# Nanobody substitutions against a cupin type-2 domain-containing protein

Target, a cupin type-2 domain-containing protein: MAERDKPAKRPADDFVVTHADEAGFDGGLREFFDYRDLGMAGVSGGKVQAHVIRAKDGHKATGGWHYHILDFQMVYVLKGWVRFEYDGVGEVVLKPGSCVYQPPGIRHREIEHSADLELIEIVSPAEFETVAIEAP

Starting nanobody, numbered sequentially along the chain: QVQLQESGGGLVQAGGSLRLSCAGSGRFSRMSVVAWFRQAPGKEREFVSSIDWVEQSTVYRDSVKGRFTIARDNAANAVYLQMNSLKPEDTAVYYCAAANYGSGRIYWGQGTQVTVSS

This is the structural model for those sequences.
């Protein structure tokens, strides 16, 4: 087998489309959120992850302060709403069409969310460390 | 990436206590929630308890509330399930599971047997 003779990888080899009616939500550990994978972690080799995240019925966040060790994070709200608190900023309510960029290391917490919350989260890398802290 | 090892199972008389441990290795520090599940022979795996240290919350199956306590030990990279007032219906293989914050990937341990004799 001649590895040097393999065809160059073409852009179409990493093409992916996912449709909501063909992919289900995974409950993770089913505490607050369900997750629908959008295929980004797979095709990017773990450089990027994107999920649709949906609130479970009846759950409320407890407001634990934390930060993430990552390079990039954004959230875009599709349905419902979520209230966050950011160190140095204060409380922010995101509603449908709202987008937030959370800088690496920004200390924050979720205060509450609506039962029908649905959002897209995009992060890099696909898996990252989250550090719990006391309120700043 | 992440490996989980349960321990602390065994045989105990009804009314007794056991403490299960879930020790994590590898990238366990990237996990933000740990849960215990159990499965009795011929039954589906069922949720027992979880601890989410990002949200600083714990959740318990109704049938174990007041008898079981979940806690973590950051220094040991471990999560414990203290099981008191054990009943024969608590007999099962207990599994530890962990997930990263916002990830759909769940890492599972191999399980530890708990047998409660009447």
């Amino acid at each position: 087998m001649a590895e040097r003779d393999k065809p160059a990888k073409r852009p179409a080899d990493d093409f992916v489309v996912t449709h909501a009616d063909e992919a289900g939500f995974d409950g993770g550990l089913r505490e607050f959120f369900d997750y629908r994978d959008l295929g980004m972690a797979g095709v990017s080799g773990g450089k990027v992850q994107a999920h649709v995240i949906r609130a479970k019925d009846g759950h409320k966040a407890t407001g634990g302060w934390h930060y993430h060790i990552l390079d990039f994070q954004m959230v875009y709200v599709l349905k419902g709403w979520v209230r966050f608190e950011y160190d140095g900023v204060g409380e922010v309510v995101l509603k449908p069409g709202s987008c937030v960029y959370q800088p690496p290391g920004i200390r924050h917490r979720e205060i509450e969310h609506s039962a029908d919350l649905e959002l897209i989260e995009i992060v890099s890398p696909a898996e990252f460390e989250t550090v719990a802290i006391e309120a700043p | 990436q992440v490996q989980l090892q349960e321990s602390g199972g065994g045989l105990v008389q009804a009314g007794g206590s056991l403490r299960l441990s879930c020790a994590g290795s590898g990238r366990f520090s990237r996990m933000s929630v740990v849960a215990w599940f159990r499965q009795a022979p011929g039954k589906e795996r069922e949720f027992v308890s979880s601890i989410d240290w990002v949200e600083q919350s714990t959740v318990y199956r109704d049938s174990v509330k007041g008898r079981f306590t979940i806690a973590r030990d950051n220094a040991a990279n471990a999560v414990y399930l203290q099981m008191n007032s054990l009943k024969p219906e608590d007999t099962a293989v207990y599994y530890c599971a962990a997930a990263n914050y916002g990830s759909g990937r769940i890492y599972w341990g191999q399980g530890t047997q708990v047998t409660v004799s009447s």

All structures and outcomes here are model predictions, and none has been tested by experiment.

## R105M

Problem. What happens when methionine replaces the binder's R105 in CDR3?

Solution. Predicted binding is essentially unchanged. R105 only grazes target E127, and methionine finds no stable partner, so the positive charge appears to contribute little. The starting design remains the parent sequence.

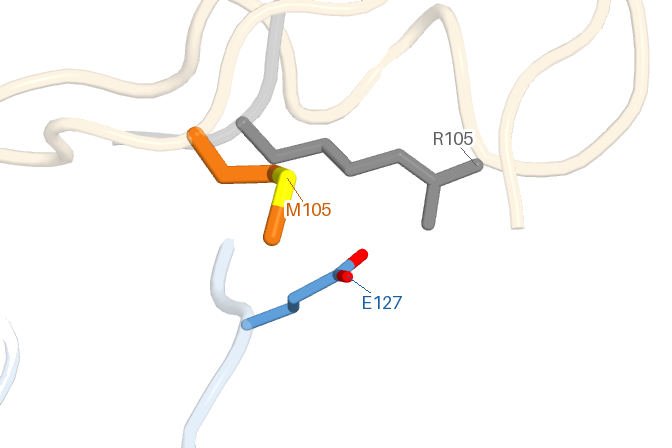
R105M near target E127, with the old side chain gray, the new one orange and target residues blue. In every panel, a dashed line is a polar contact in that particular model; the text goes by what most predictions agree on, which may be fewer bonds.

## Y101D

Problem. How does the binder fare with aspartate in place of CDR3 Y101?

Solution. The substitution is predicted to be tolerated. Tyrosine rests against target H68. Aspartate instead forms a salt bridge with target R30, touches F128 and hydrogen-bonds to T130, while binder S32 gains a hydrogen bond to target R30. These polar interactions plausibly offset the lost ring. The parent sequence stays.

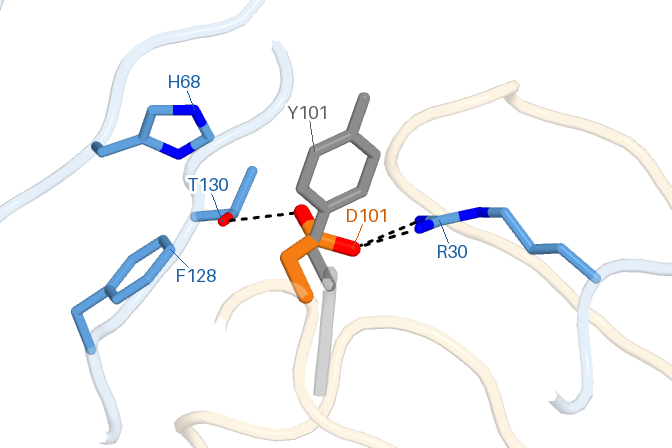
Y101D with target R30, H68, F128 and T130.

## G104P

Problem. What does proline do in place of the binder's G104 in CDR3?

Solution. It brings a predicted gain. Glycine hardly reaches target H51, whereas the proline ring sits against target D26 and Y35. Proline also restricts the backbone, so it may steady the loop while adding contact surface. G104P enters the parent sequence.

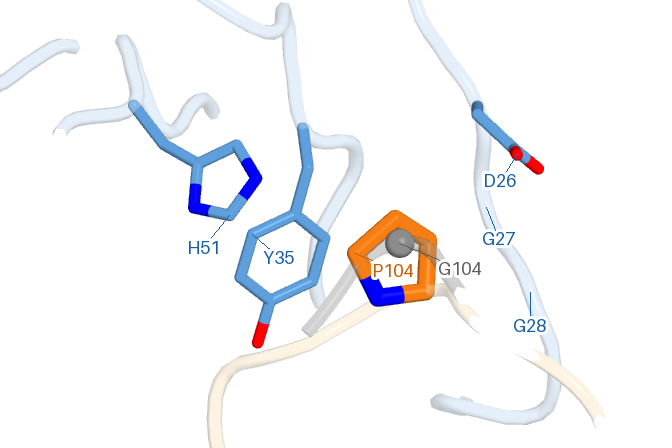
G104P with target D26, G27, G28, Y35 and H51.

## G102K and P104R

Problem. What follows from putting two long, positive side chains into CDR3 with G102K and P104R?

Solution. Predicted binding is reduced. G102 only skims target R30, Y35 and H51; lysine reaches Y35 and forms a salt bridge with target E121. Arginine at 104 keeps proline's contact with target D26 but loses Y35, and binder E55 loses a backbone hydrogen bond to target T62. Crowding at 102 or losing the proline could outweigh the salt bridge, but this mutant cannot separate the two. Neither is kept.

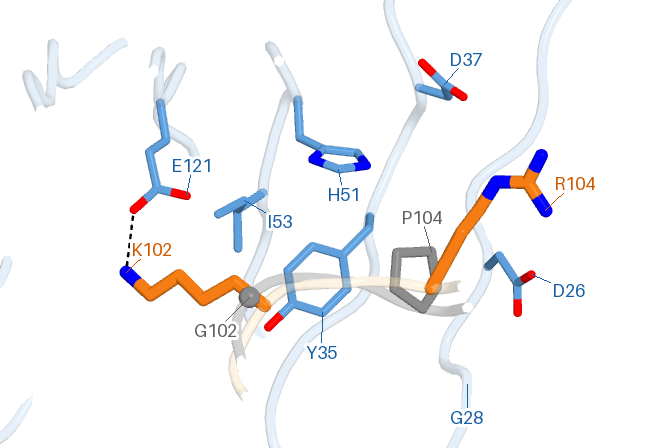
G102K and P104R with target D26, G28, Y35, D37, H51, I53 and E121.

## V33I and R105K

Problem. How do the conservative substitutions V33I in CDR1 and R105K in CDR3 affect the binder?

Solution. The pair is predicted to be advantageous. Valine touches target L29, and the larger isoleucine extends to target R30 as well. K105 has no lasting contact. Binder R30 gains packing and a backbone hydrogen bond at target E127. Target R30 gains a hydrogen bond from binder S32 but loses a salt bridge with binder E55. Fuller packing at 33 is a plausible cause, though neither substitution is tested alone. Both join the parent sequence.

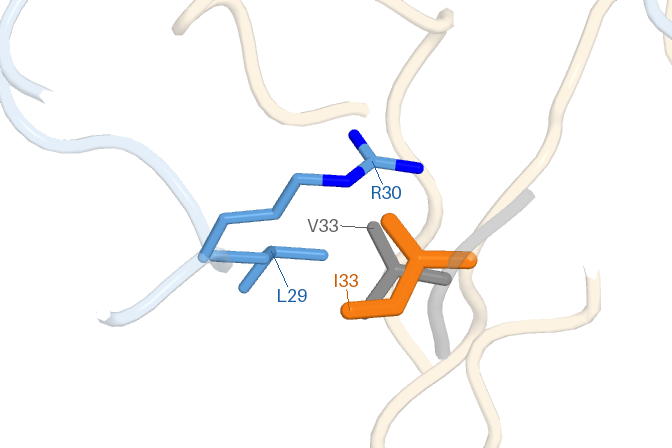
V33I with target L29 and R30.

## Y101N

Problem. What is the effect of asparagine at the binder's CDR3 position 101?

Solution. The result is a large predicted loss. Tyrosine's contacts with target H68 and F128 give way to a hydrogen bond with target R30 and contact with T130. Binder R30 and N100 also lose their packing against target E127. Asparagine has neither the ring nor aspartate's charge, which may explain why it fares worse than Y101D, although their parent sequences differ. Y101 stays.

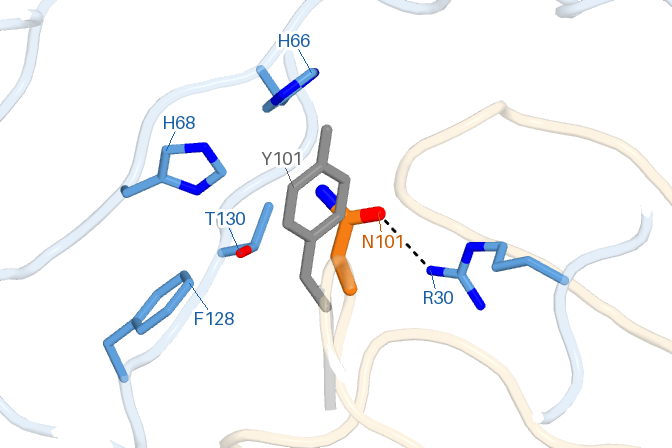
Y101N with target R30, H66, H68, F128 and T130.

## Q56D

Problem. How does the binder respond when CDR2 Q56 becomes a shorter, acidic aspartate?

Solution. Predicted binding is about the same. Glutamine touches target G64 and hydrogen-bonds to the backbone of W65 and I133, while aspartate holds no steady contact. Those interactions apparently add little, perhaps because water can satisfy the same groups. Q56 is retained.

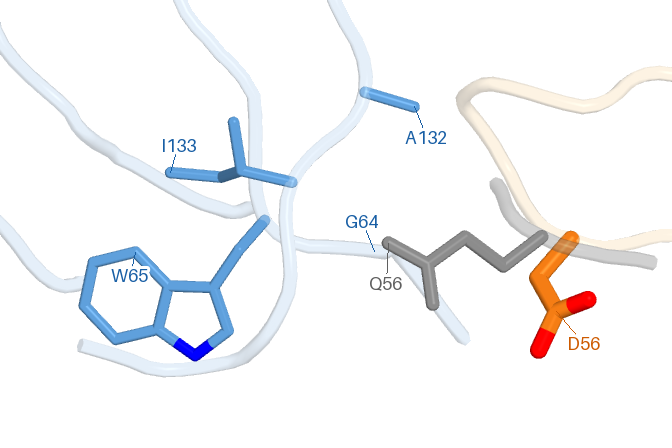
Q56D with target G64, W65, A132 and I133.

## I33L and Y107F

Problem. What comes of combining I33L in the binder's CDR1 with Y107F in CDR3?

Solution. The mutant scores level with the parent sequence. Leucine, like isoleucine, meets target L29 and R30. Phenylalanine lacks the hydroxyl that bonds to target E127 and makes no stable contact. Binder R30 and N100 also lose interactions with E127, and binder E55 leaves target F32. The contacts do not explain why these losses cost so little. Neither substitution is carried forward.

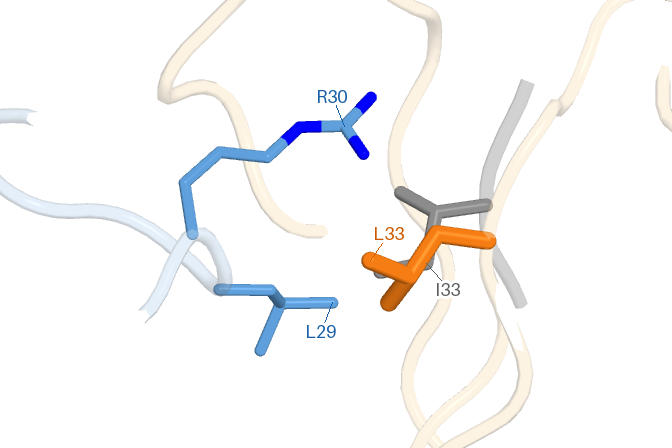
I33L with target L29 and R30.

## R30I

Problem. What happens when the binder's own R30, in CDR1, becomes isoleucine?

Solution. The substitution is expected to enhance affinity. Arginine lies along target E127, F128 and E129 and hydrogen-bonds to the E127 backbone. Isoleucine keeps the packing, binder R27 takes over the backbone bond, and binder Q56 gains contact with target A132. Despite the nearby glutamates, a compact nonpolar side chain seems to suit this site better than a flexible, charged one. R30I joins the parent sequence.

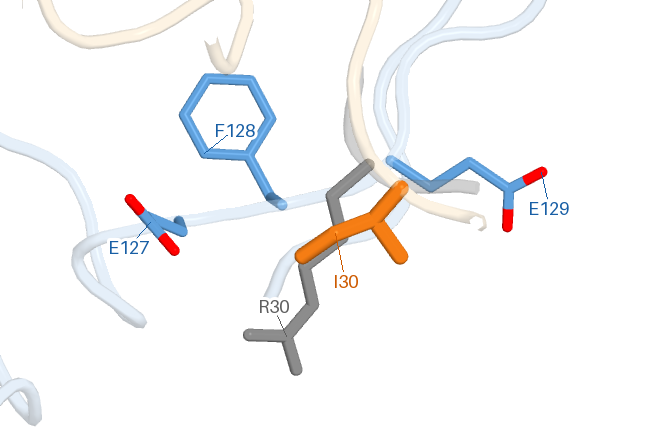
R30I with target E127, F128 and E129.

## A98Q and Y101V

Problem. How do A98Q and Y101V together affect the binder's CDR3?

Solution. They are predicted to be severely damaging. Position 98 only brushes target L29 either way. Y101 spans target R30, H68, F128 and T130, but valine retains only R30. The binder shifts: its K105 gains a salt bridge with target E127, while its R27 loses E127 and its I30 loses E127 and F128. Removing the ring is a likely cause, though A98Q may contribute. Both are dropped.

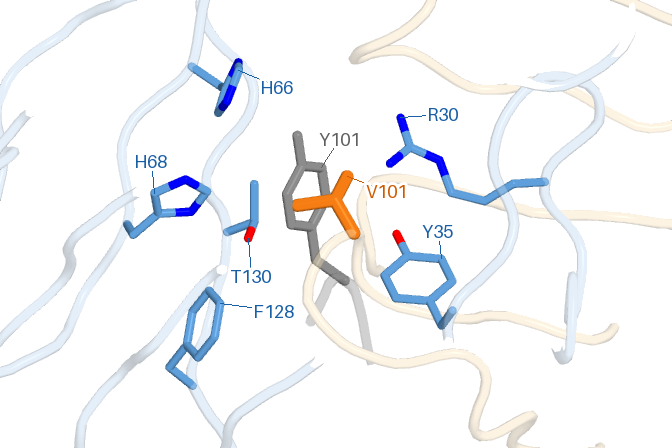
Y101V with target R30, Y35, H66, H68, F128 and T130.

## A99S and N100R

Problem. What do the adjacent substitutions A99S and N100R do in the binder's CDR3?

Solution. The mutant scores below the parent sequence. Serine preserves alanine's contact with target L29 but brings a polar group to a greasy surface. Arginine forms a salt bridge with target E127 while giving up asparagine's hydrogen bond to the F128 backbone. Binder E55 and Q56 gain contacts, but binder R27 loses E127, and I30 loses E127 and F128. Either substitution could be responsible, and neither is kept.

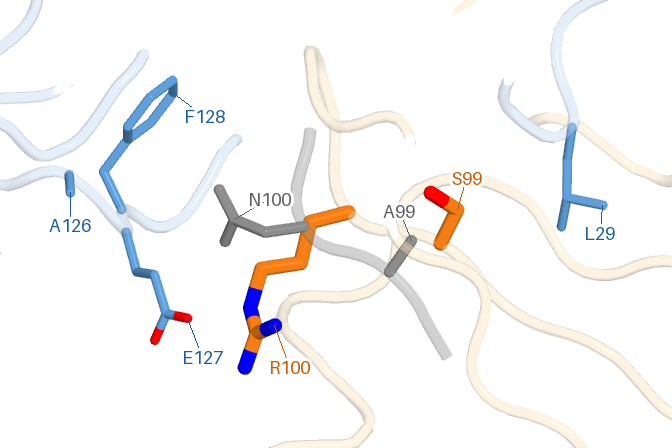
N100R and A99S with target L29, A126, E127 and F128.

## V54F

Problem. What is the effect of enlarging the binder's CDR2 V54 to phenylalanine?

Solution. Predicted binding is sharply reduced. Valine sits against target H66 and T130. Phenylalanine keeps H66, loses T130, reaches G64 and A132, and adds a backbone hydrogen bond with G64. Binder Y101 gains H66, but binder R27 and I30 lose their hold on target E127, and I30 on F128. The bulky ring may seat itself at the expense of the CDR1 contacts. V54 stays.

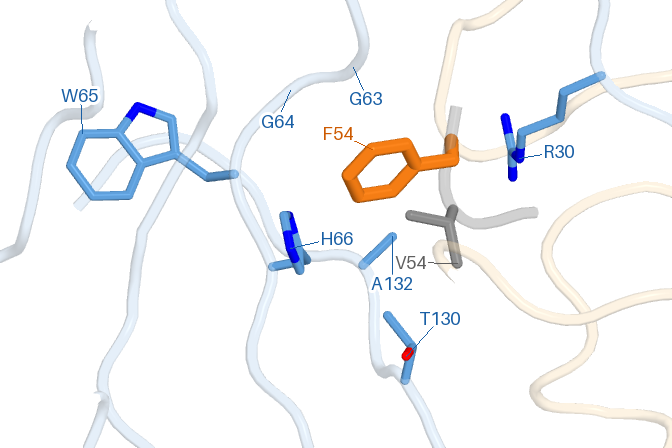
V54F with target R30, G63, G64, W65, H66, T130 and A132.

## E55D and P104Y

Problem. How does the binder fare with E55D in CDR2 and P104Y in CDR3?

Solution. The pair gives a predicted loss. E55 touches target F32 and hydrogen-bonds to T62, whereas the shorter aspartate retains only a backbone bond to T62. Tyrosine at 104 keeps target D26 and Y35 but trades H51 for D37. Binder R27 loses its bond to target E127. Shorter reach at 55 or a looser CDR3 could each account for this. The parent sequence stands.

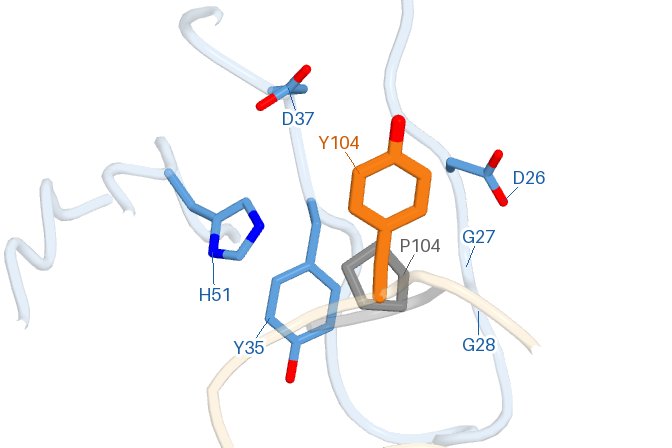
P104Y with target D26, G27, G28, Y35, D37 and H51.

## Y101R and Y107R

Problem. What happens when Y101R and Y107R put two arginines into the binder's CDR3?

Solution. Together they are expected to reduce affinity. R101 keeps target T130, loses H68 and F128, and places positive charge near target R30. R107 replaces tyrosine's hydrogen bond and packing at target E127 with a salt bridge. Binder R27, E55 and Q56 also lose interactions. Repulsion and lost packing at 101 would fit the other mutants there, though Y101R is not isolated. Both tyrosines stay.

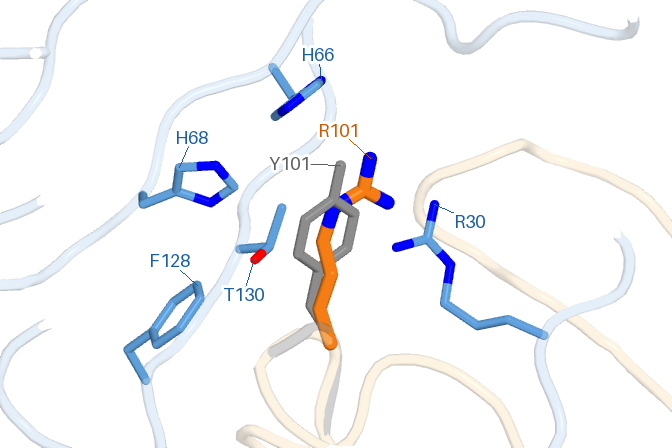
Y101R with target R30, H66, H68, F128 and T130.

## G102Y

Problem. What does tyrosine do in place of the binder's G102 in CDR3?

Solution. The substitution is predicted to be damaging. Glycine lightly touches target Y35, Q49, H51 and F128. Tyrosine reaches target F33, Y35 and E121, but binder Y101 loses target F128 and binder Q56 loses A132. As may be true of G102K, a large side chain seems to disturb the loop's fit. G102 is retained.

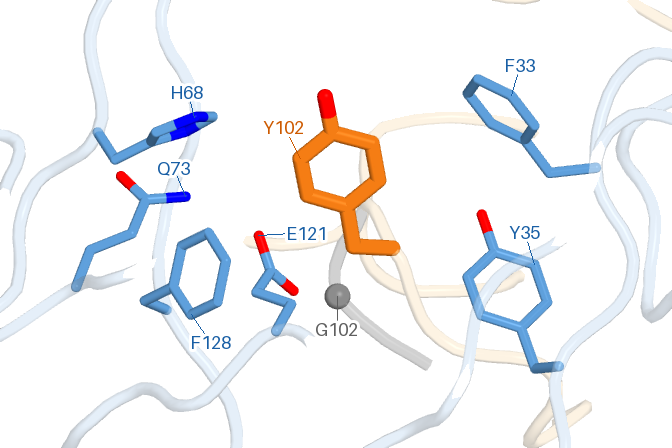
G102Y with target F33, Y35, H68, Q73, E121 and F128.

## The resulting design

The best design carries R30I, V33I, G104P and R105K. It scores far above the starting nanobody, and its interface is predicted with confidence.

Final sequence: QVQLQESGGGLVQAGGSLRLSCAGSGRFSIMSIVAWFRQAPGKEREFVSSIDWVEQSTVYRDSVKGRFTIARDNAANAVYLQMNSLKPEDTAVYYCAAANYGSPKIYWGQGTQVTVSS

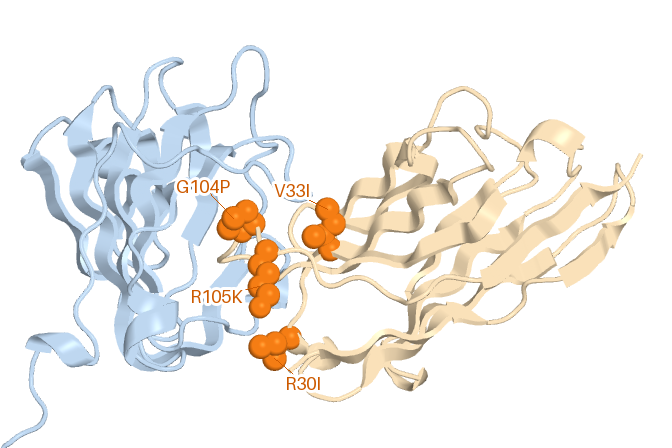
The final complex, with the target pale blue, the binder pale orange and side chains that differ from the start as orange spheres.

## What this target wants from a binder

The predictions favor a nonpolar cradle for target L29, formed by binder I33, A35, F37, A99 and I106; leucine also appears acceptable at 33. Along target E127 to E129, they favor compact, nonpolar I30, with binder R27 and N100 hydrogen-bonding to the target backbone. Binder Y101 spans target R30, H68, F128 and T130, and only aspartate, tried on the starting design, matches tyrosine there.

The models also favor glycine at binder position 102, proline at 104 against target D26, Y35 and H51, and valine at 54 beside target H66 and T130. Binder positions 56 and 105, and the hydroxyl of Y107, appear more forgiving.

The predictions argue against bulk at 54 or 102, a small neutral residue or positive charge at 101, and trading existing contacts for a salt bridge. Several mutants that score lower also lose the CDR1 contacts with target E127 and F128, so those appear worth preserving.